Substitutions in an antibody Fv modelled against a GNAT family acetyltransferase

The target is an acetyltransferase (GNAT) family protein from Spirochaetota.

Target sequence: MDIEIRREREDDYRKVEELTREAFWDIHFPGCDEHYLVHVLRSHPDFIPELDYVALVDGKIVGNIMYAKAFVENENGERLEVISFGPVSVLPSYQHKGVGTSLIQHSLRQAMNMGHKVVVIYGHPYNYCKYGFVGAKSLNISDENGRFPYSMLAIEIQKGFLNDHKWKFIPSRVYELDAAESEKFDKTFPKKEKGFKPSQEEFRIACHAYVE

Starting Fv, numbered sequentially along each chain: VH: DVQLQESGPSLVKPSQTLSLTCSVTGDSMTNHHDSWIRKFPGNRLEYMGYVFYSGTTNYNPSLKSRISITRDTSKNQYYLDLNSVTTEDTATYYCANGSMAYWGQGTLVTVSA VL: DIVLTQSPATLSVTPGNSVSLSCRASQSIEEELHWYQQKSHESPRLLIKYATERFSGIPSRFSGSGSGTDFTLSINSVETEDFGMYFCQQLFTALRTFGGGTKLEIK

The two are predicted to dock like this:
């Protein structure tokens, strides 16, 4: 299967929102809001358009990855700019076929070429450690409250910038979505039944899990 | 089928503000960036910046203190204001859509005392 | 800033002959490059989008190739209406810079 990776273009915008809605529907909770996140990311000051990629198979857009700027702040109040990606979406029928791998590896290589240093994300370790991500605690990166979420992962794509400090991750505020606006945006798409999947309980558990 | 047309003064005095309007017809809901470009004597093209449909802007750093690009979606228009012009700002000014496929006809603006 | 270097600055050609125009980027821009034609007193006309994709209505004698840092616009069997300026533009960054242009003129 030949996977093409290229920059997201304006003509792709709605197709990517549709793809994201399909990929995340009922996964974390009944329905989803990740297509709204994609929509608002593109105009947010923290958005990194040079790291906004789509994956194509036979001319069809089947995946997307988007990045935003963030910071880590050390015990001396010094800040280092980092980047974070999310959402990462792959159409269900194209999952587990290397699409997500192609998106992540291509975008990490480009992030390195642009001079970015550290990537911090939330995700299942099983899905990301194969790319060299480690638990953020291993790099002395905590959440804003000084705790170490199980799902918080980081990678140094260039070494020598964290220098053994204790860091707090300060994510972009773009991820603080307005629920009412998200529902309004969702109504611009075809009606889709909300339901239960076991992944919703798994997500709920994971959101409260910490590494000591 | 997108058409763009620039309008505004052809002559501006030094230190004044250059103000141009781009009128768009046939625009679609998928056109998200509205760009301004200028061509200097000697055929050098300079990308000036864009406004996104949300109102967010991105400007050429060389112009950032002097440039403003704004949009009125109710009129299908967007605007260029360039403050404190000098003779070095004499150029043909173009508006273009987000894909850079469709350009206006261009308008020559001369900055002269 | 990404710098696009076009060569040659001027290219003299007899109609009916084929030519290639070069655009080199100072860093990889993947395939994010457009080619434009601009004749005297006209606006730029998009010829090739994304390095290789001919825009609608552009004659098949125009083609684009390349990726990364080295890009070529080819005109097979140049016609008299093809004379004018040719520009490349990168769309990889928000500052969508242009090359300095190649003038195609009659020999």
């Amino acid at each position: 299967m030949d996977i093409e990776i290229r920059r997201e273009r304006e003509d792709d915008y709605r197709k990517v929102e549709e793809l994201t809605r399909e990929a995340f529907w009922d996964i974390h909770f009944p329905g989803c809001d990740e297509h709204y996140l994609v929509h608002v990311l593109r105009s947010h000051p923290d958005f990194i358009p040079e790291l906004d990629y789509v994956a194509l198979v036979d001319g069809k857009i089947v995946g997307n990855i988007m990045y935003a700027k963030a910071f880590v702040e050390n015990e001396n109040g010094e800040r280092l700019e980092v980047i974070s990606f999310g959402p990462v979406s792959v159409l269900p029928s194209y999952q587990h076929k290397g699409v997500g791998t192609s998106l992540i590896q291509h975008s990490l290589r480009q992030a390195m070429n642009m001079g970015h240093k550290v990537v911090v994300i939330y995700g299942h370790p099983y899905n990301y450690c194969k790319y060299g991500f480690v638990g953020a605690k291993s790099l002395n990166i905590s959440d804003e409250n000084g705790r170490f979420p199980y799902s918080m992962l980081a990678i140094e794509i260039q070494k020598g910038f964290l220098n053994d400090h204790k860091w707090k991750f300060i994510p972009s505020r773009v991820y603080e979505l307005d629920a009412a606006e998200s529902e309004k945006f969702d109504k611009t798409f075809p009606k889709k039944e909300k339901g239960f999947k076991p992944s919703q309980e798994e997500f709920r558990i994971a959101c409260h899990a910490y590494v000591e | 089928d997108v058409q763009l047309q620039e309008s505004g003064p052809s002559l501006v005095k030094p230190s004044q503000t250059l103000s141009l309007t781009c009128s768009v017809t046939g625009d679609s809901m998928t056109n998200h960036h509205d760009s301004w470009i200028r061509k200097f004597p000697g055929n050098r093209l300079e990308y000036m910046g864009y406004v996104f449909y949300s109102g967010t802007t991105n400007y050429n750093p060389s112009l950032k203190s002097r440039i403003s690009i704004t949009r009125d979606t109710s009129k299908n228009q967007y605007y260029l204001d360039l403050n404190s012009v000098t003779t070095e700002d004499t150029a043909t000014y173009y508006c273009a859509n987000g894909s850079m496929a469709y350009w206006g006809q261009g308008t020559l603006v001369t900055v002269s005392a | 800033d990404i710098v696009l270097t076009q060569s040659p600055a001027t290219l003299s050609v007899t109609p009916g002959n084929s030519v290639s125009l070069s655009c080199r980027a100072s860093q990889s821009i993947e395939e994010e490059l457009h080619w434009y034609q601009q004749k005297s007193h006209e606006s730029p006309r998009l010829l090739i989008k994304y390095a290789t994709e001919r825009f609608s209505g552009i004659p098949s004698r125009f083609s684009g190739s390349g990726s990364g840092t080295d890009f070529t616009l080819s005109i097979n069997s140049v016609e008299t209406e093809d004379f004018g300026m040719y520009f490349c533009q990168q769309l990889f960054t928000a500052l969508r810079t242009f090359g300095g242009g190649t003038k195609l003129e009659i020999k």

All structures and binding outcomes described here are computed predictions, not measurements.

Step 1. Following VH H33->K and VH T56->V, the Fv is predicted to bind less tightly than the starting design. H33 in CDR-H1 hydrogen-bonds to target E10 through both backbone and side chain, while T56 in CDR-H2 bonds to the backbone of target S43. Valine lacks threonine's hydroxyl, and lysine may be too long despite its complementary charge. The variant cannot be placed reliably, so these explanations are tentative.

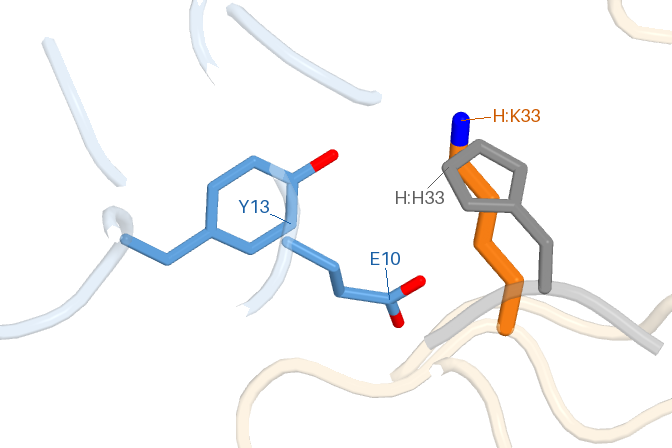
VH H33->K near target E10 and Y13, with the old side chain gray, the new one orange and target residues blue. These views use one predicted model apiece and draw its polar contacts as dashes; some don't hold up in repeat predictions, and the text doesn't count them.

Step 2. The variant with VH H32->L and VL E31->I is expected to bind less tightly than the starting design. VH H32 rests against target E10 and Y13 and makes a backbone hydrogen bond to E10. VL E31, in CDR-L1, lies near the like-charged target E4. Isoleucine should remove that repulsion, but any benefit appears outweighed, and the new contacts are uncertain.

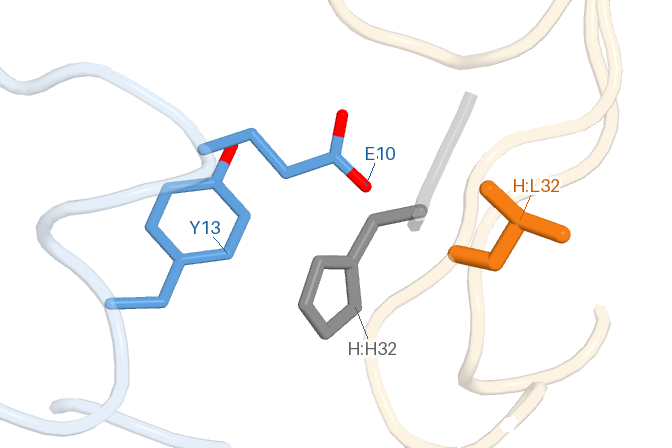
VH H32->L near target E10 and Y13.

Step 3. If VH Y53->Q and VL Y50->L are made, binding is predicted to be much poorer. VH Y53 in CDR-H2 lies against target H39 and hydrogen-bonds to it, and VL Y50 in CDR-L2 lies against target R9. Flat aromatic rings make good partners for histidine and arginine, so losing both is a plausible cause. The model settles on no clear binding position.

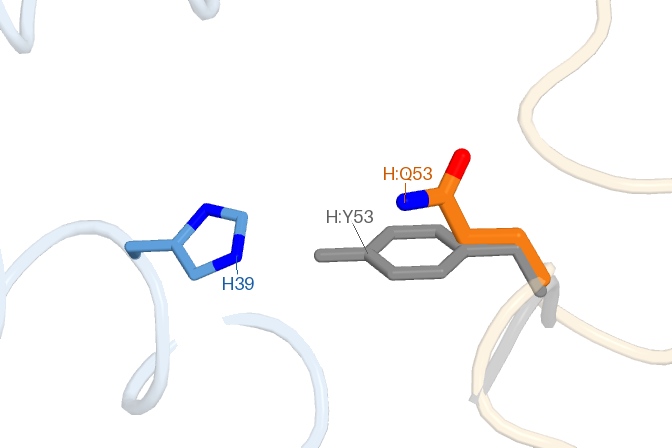
VH Y53->Q near target H39, with the variant laid onto the earlier design's pose.

Step 4. In silico, the affinity of the variant with VH S54->D and VL E32->D declines sharply. VH S54 only grazes target S43, whereas VL E32 sits against target R7. Aspartate keeps glutamate's charge but shortens its reach, and at VH 54 it introduces a new charge. Without a dependable model of the complex, neither substitution can be singled out.

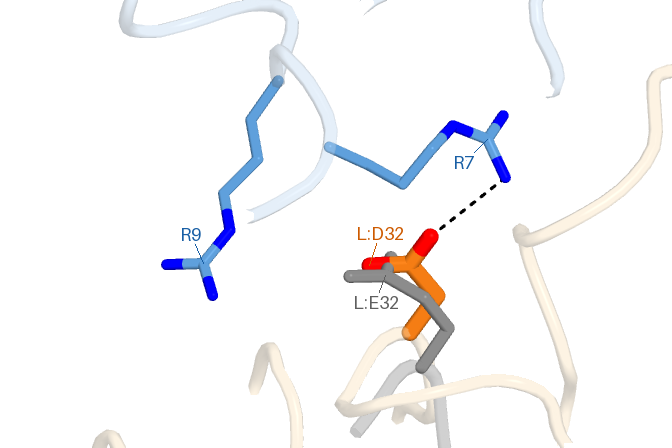
VL E32->D near target R7 and R9.

Step 5. Following VH G98->Y and VL E53->T, the Fv is expected to bind less tightly. G98, in the short CDR-H3, just reaches target E10, and VL E53 in CDR-L2 forms a salt bridge with target R9. Threonine cannot supply that charge, and tyrosine may crowd the space glycine leaves open. Where this variant sits is unresolved.

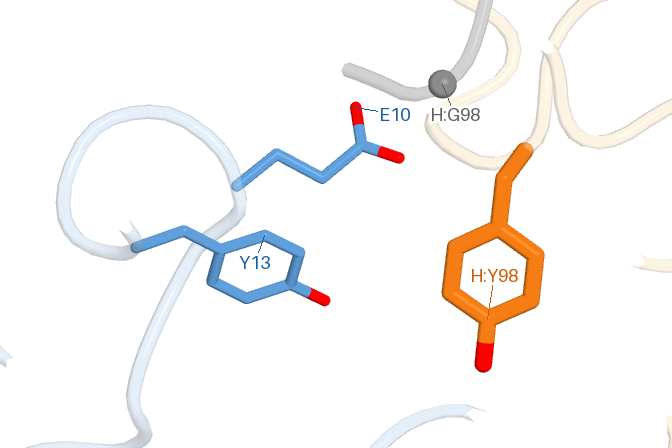
VH G98->Y near target E10 and Y13.

Step 6. A variant carrying VH Y53->F and VL E30->R is predicted to bind far less tightly. VL E30 in CDR-L1 hydrogen-bonds to target Y53 and H106 and rests on the tyrosine. Arginine reverses its charge close to target R7, while phenylalanine removes the hydroxyl of VH Y53, which bonds to target H39. The charge reversal seems the harsher change, but no trustworthy structure emerges to confirm this.

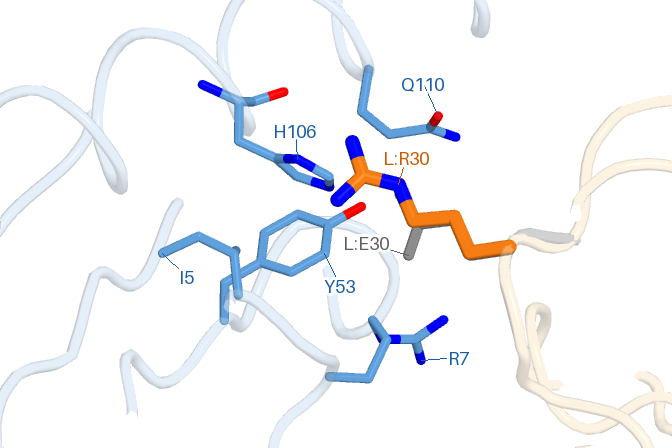
VL E30->R near target R7, Y53 and H106, with the variant laid onto the earlier design's pose.

Step 7. If VL E30->N and VL Y50->M are made, modelled binding is much poorer. Asparagine is shorter than glutamate and uncharged, so it may miss target Y53 and H106. Methionine offers target R9 no aromatic face. The binding mode is again uncertain, and the starting Fv remains the working design.

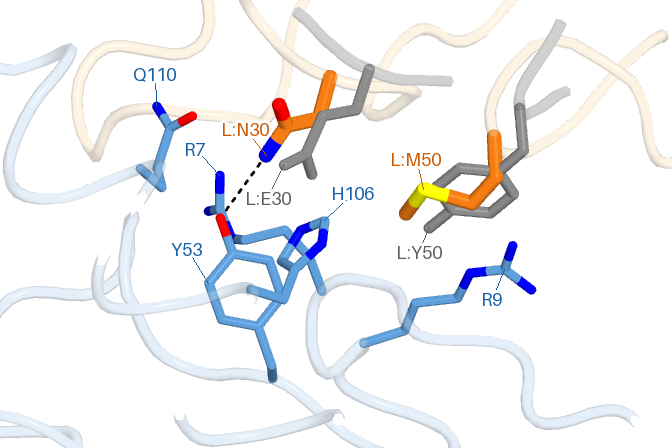
VL E30->N and VL Y50->M near target R7, R9, Y53 and H106.

Step 8. With VH H33->N and VH S54->N, computed affinity improves. N33 loses histidine's backbone bond to target E10 but still hydrogen-bonds to that residue and lies against it. N54 forms a hydrogen bond to target S43, which serine scarcely contacted. Elsewhere, VL E32 gains a salt bridge with target R9 and VL T93 meets target E50, while VH H32 loses its bond to E10 and both VH H32 and F52 leave target Y13. The short, neutral amides appear to suit these polar partners, although their contributions cannot be separated. Both enter the working design.

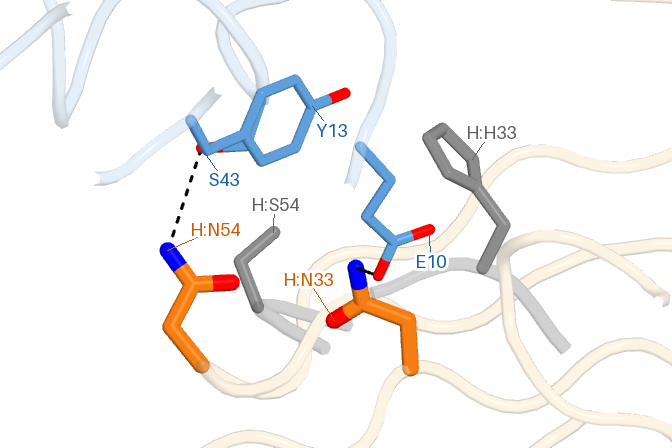
VH H33->N and VH S54->N near target E10, Y13 and S43.

Step 9. Following VH Y53->R and VH G98->S, the Fv is predicted to bind far less tightly than the working design. Arginine replaces the ring against target H39 with a positive charge on a helix that also bears target R42. Serine adds a side chain where glycine only brushed target E10. Either could be disruptive, and the prediction is too uncertain to show new contacts.

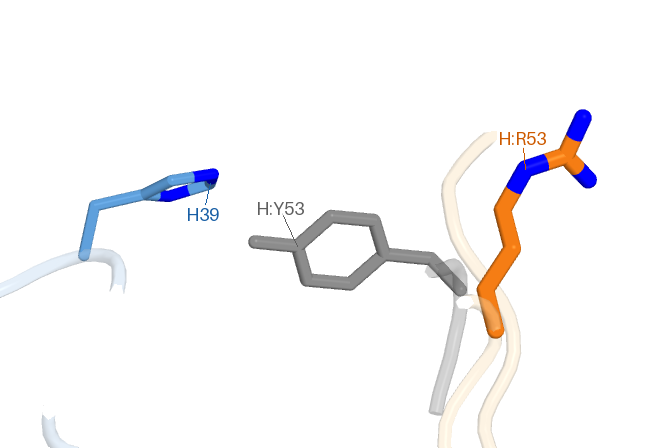
VH Y53->R near target H39.

Step 10. The variant combining VH N33->K and VH G98->E is expected to bind less tightly than the working design. K33 still lies against target E10 but loses asparagine's hydrogen bond and forms no salt bridge. E98 brings a negative charge close to the same glutamate, and the salt bridge between VL E32 and target R9 disappears. Repulsion and lost bonds plausibly combine; as in step 1, a lysine near E10 does not ensure a gain.

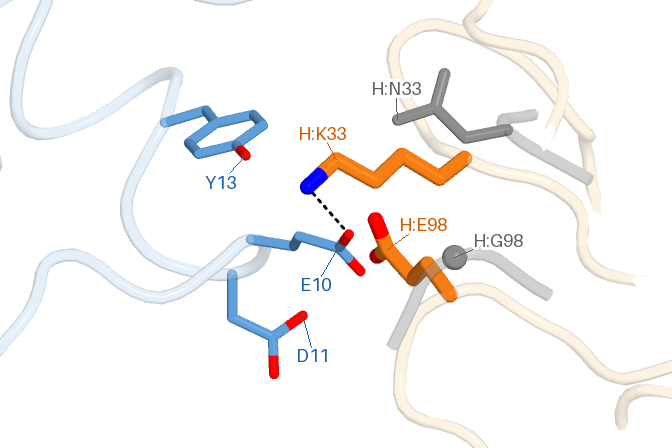
VH N33->K and VH G98->E near target E10, D11 and Y13.

Step 11. If VL T93->G is made, binding is predicted to be better. T93 in CDR-L3 presses against target E50, whereas glycine makes only glancing contact with E50 and target R7. The neighbouring VL A94 gains a backbone hydrogen bond to E50. Removing the branched side chain probably gives the loop the room or flexibility to make this bond. G93 is carried forward.

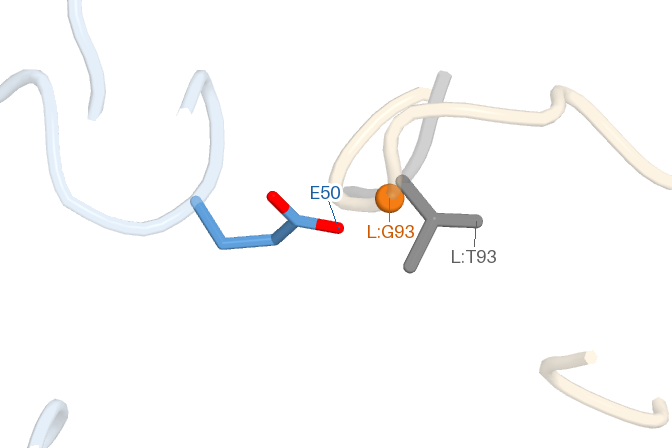
VL T93->G near target E50.

Step 12. In silico, the affinity of the VH Y53->S variant is on par with the working design. Tyrosine lies against target H39 and hydrogen-bonds to its side chain and backbone, while serine makes no lasting contact. The contacts do not explain this tolerance. It suggests that the tyrosine is dispensable here, and that the declines in steps 3, 6 and 9 need not stem from its loss. The working design keeps Y53.

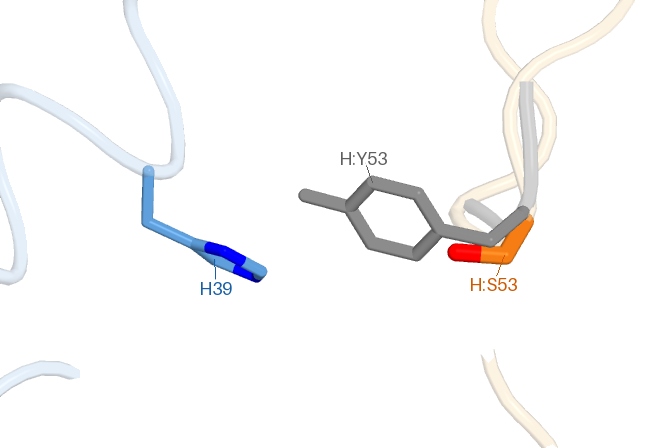
VH Y53->S near target H39.

Step 13. Following VH Y53->V and VL F92->I, the Fv is expected to bind far less tightly. F92 in CDR-L3 nestles against target R7, E50 and Q110, and its backbone bonds to R7. Isoleucine is hydrophobic too, but lacks the broad ring. Since serine is tolerated at VH 53, losing F92 is the likelier cause, although valine may carry its own cost and the variant has no well-defined placement.

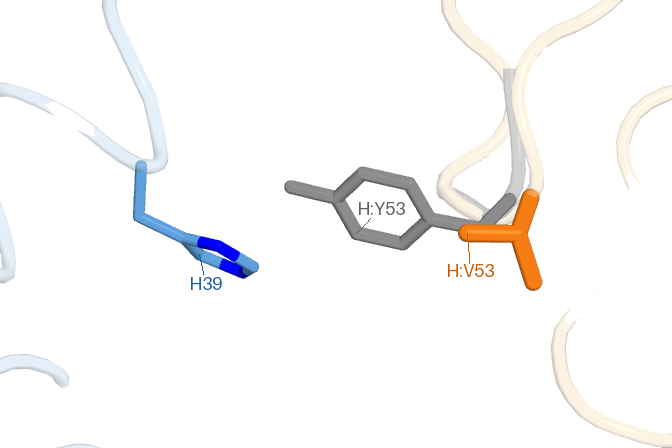
VH Y53->V near target H39, with the variant laid onto the earlier design's pose.

Step 14. A variant with VH T56->A and VL A94->R is predicted to bind far more tightly than the working design. VL 94 exchanges its backbone bond to target E50 for hydrogen bonds to the backbone of target H44, P45 and F47, plus contact with P49. Arginine is long and carries several donors, which suits the carbonyls of a loop. VH A56 keeps little of threonine's contact with target S43.

VH Y53 also gains contact with target Y13 and a bond to R42, while losing its side-chain bond to H39. VL E30 loses its bond to target H106, and VL E32 its salt bridge with R9. The arginine's new bonds are a plausible source of the gain, but neither substitution is tested alone. Both are kept.

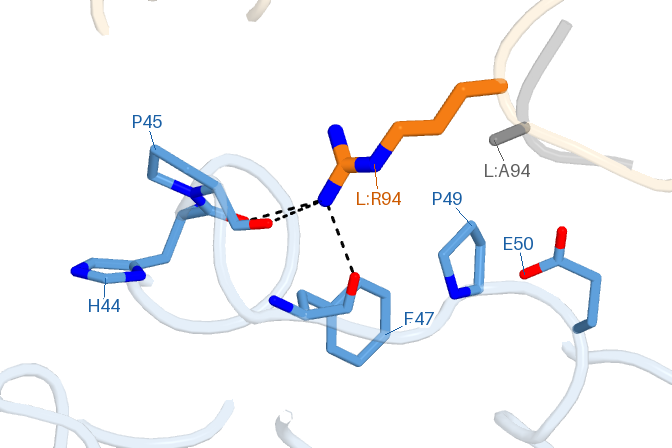
VL A94->R near target H44, P45, F47, P49 and E50.

Step 15. If VH G98->S is made alone, predicted binding is much poorer, even though serine adds a hydrogen bond to target E10. VH Y53 regains its bond to target H39 but loses its contacts with Y13 and R42. This suggests that even a small side chain at VH 98 shifts the heavy chain unfavourably, consistent with the declines in steps 5, 9 and 10. Glycine stays.

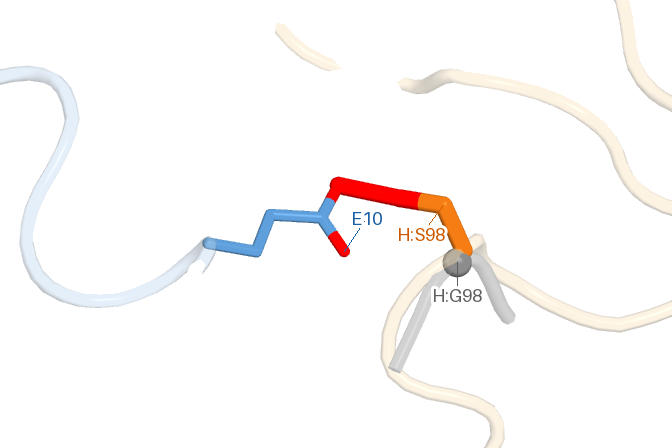
VH G98->S near target E10.

Step 16. With VH M29->I and VH H32->K, computed affinity improves over the working design. Neither CDR-H1 position holds a steady contact with the target before or after the change, so direct contacts do not explain the result. An effect on loop shape or overall charge is possible. Both substitutions are retained.

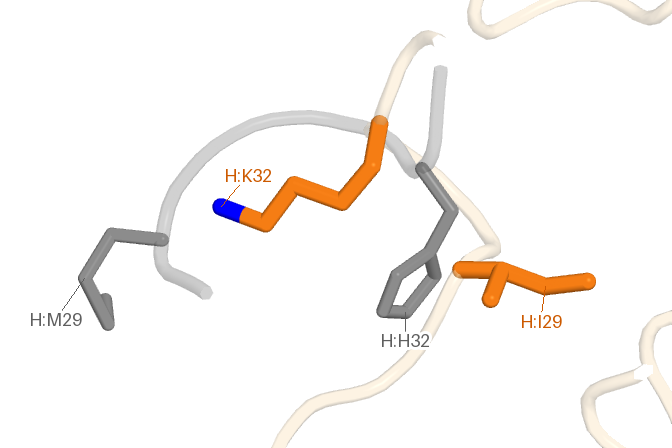
VH H32->K and VH M29->I, with no target residue close enough to be drawn.

The best design overall is that of step 16, which has a confidently modelled interface and is predicted to bind far better than the starting Fv. It carries VH M29->I, H32->K, H33->N, S54->N and T56->A, with VL T93->G and A94->R.

Final sequence: VH: DVQLQESGPSLVKPSQTLSLTCSVTGDSITNKNDSWIRKFPGNRLEYMGYVFYNGATNYNPSLKSRISITRDTSKNQYYLDLNSVTTEDTATYYCANGSMAYWGQGTLVTVSA VL: DIVLTQSPATLSVTPGNSVSLSCRASQSIEEELHWYQQKSHESPRLLIKYATERFSGIPSRFSGSGSGTDFTLSINSVETEDFGMYFCQQLFGRLRTFGGGTKLEIK

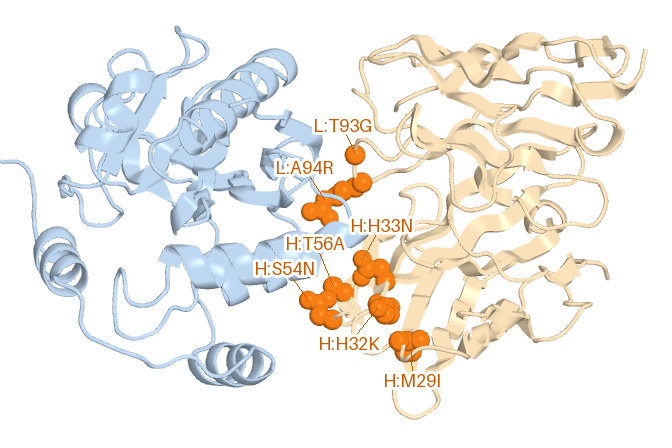
The whole final complex, with the target pale blue, the binder pale orange and side chains that differ from the start as orange spheres.

On the light chain, the predictions favor acidic and aromatic side chains around target R7 and R9. VL E30 forms a salt bridge with R7 and a hydrogen bond to target Y53, VL E32 lies against R7, and VL E53 and Y50 engage R9. VL F92 rests on target E50 and bonds to R7 through its backbone. Every variant altering one of these five residues fares worse, though always alongside a second substitution. Further along CDR-L3, the models favor glycine at VL 93 and arginine at VL 94, which bonds to the backbone of target H44 and F47.

On the heavy chain, the predictions favor short, neutral polar groups, with N33 against target E10, the S99 backbone bonded to E10, and N54 bonded to target S43. VH F52 covers target R42 and S43, and VH Y53 spans target Y13, H39 and R42, although serine is tolerated there before the Y13 and R42 contacts form. The clearest thing to avoid is a side chain at VH 98, where even an added hydrogen bond accompanies a large predicted loss. With less certainty, the models also argue against lysine at VH 33, removing or reversing the light chain's negative charges beside target R7 and R9, and replacing its aromatic rings there with aliphatic side chains.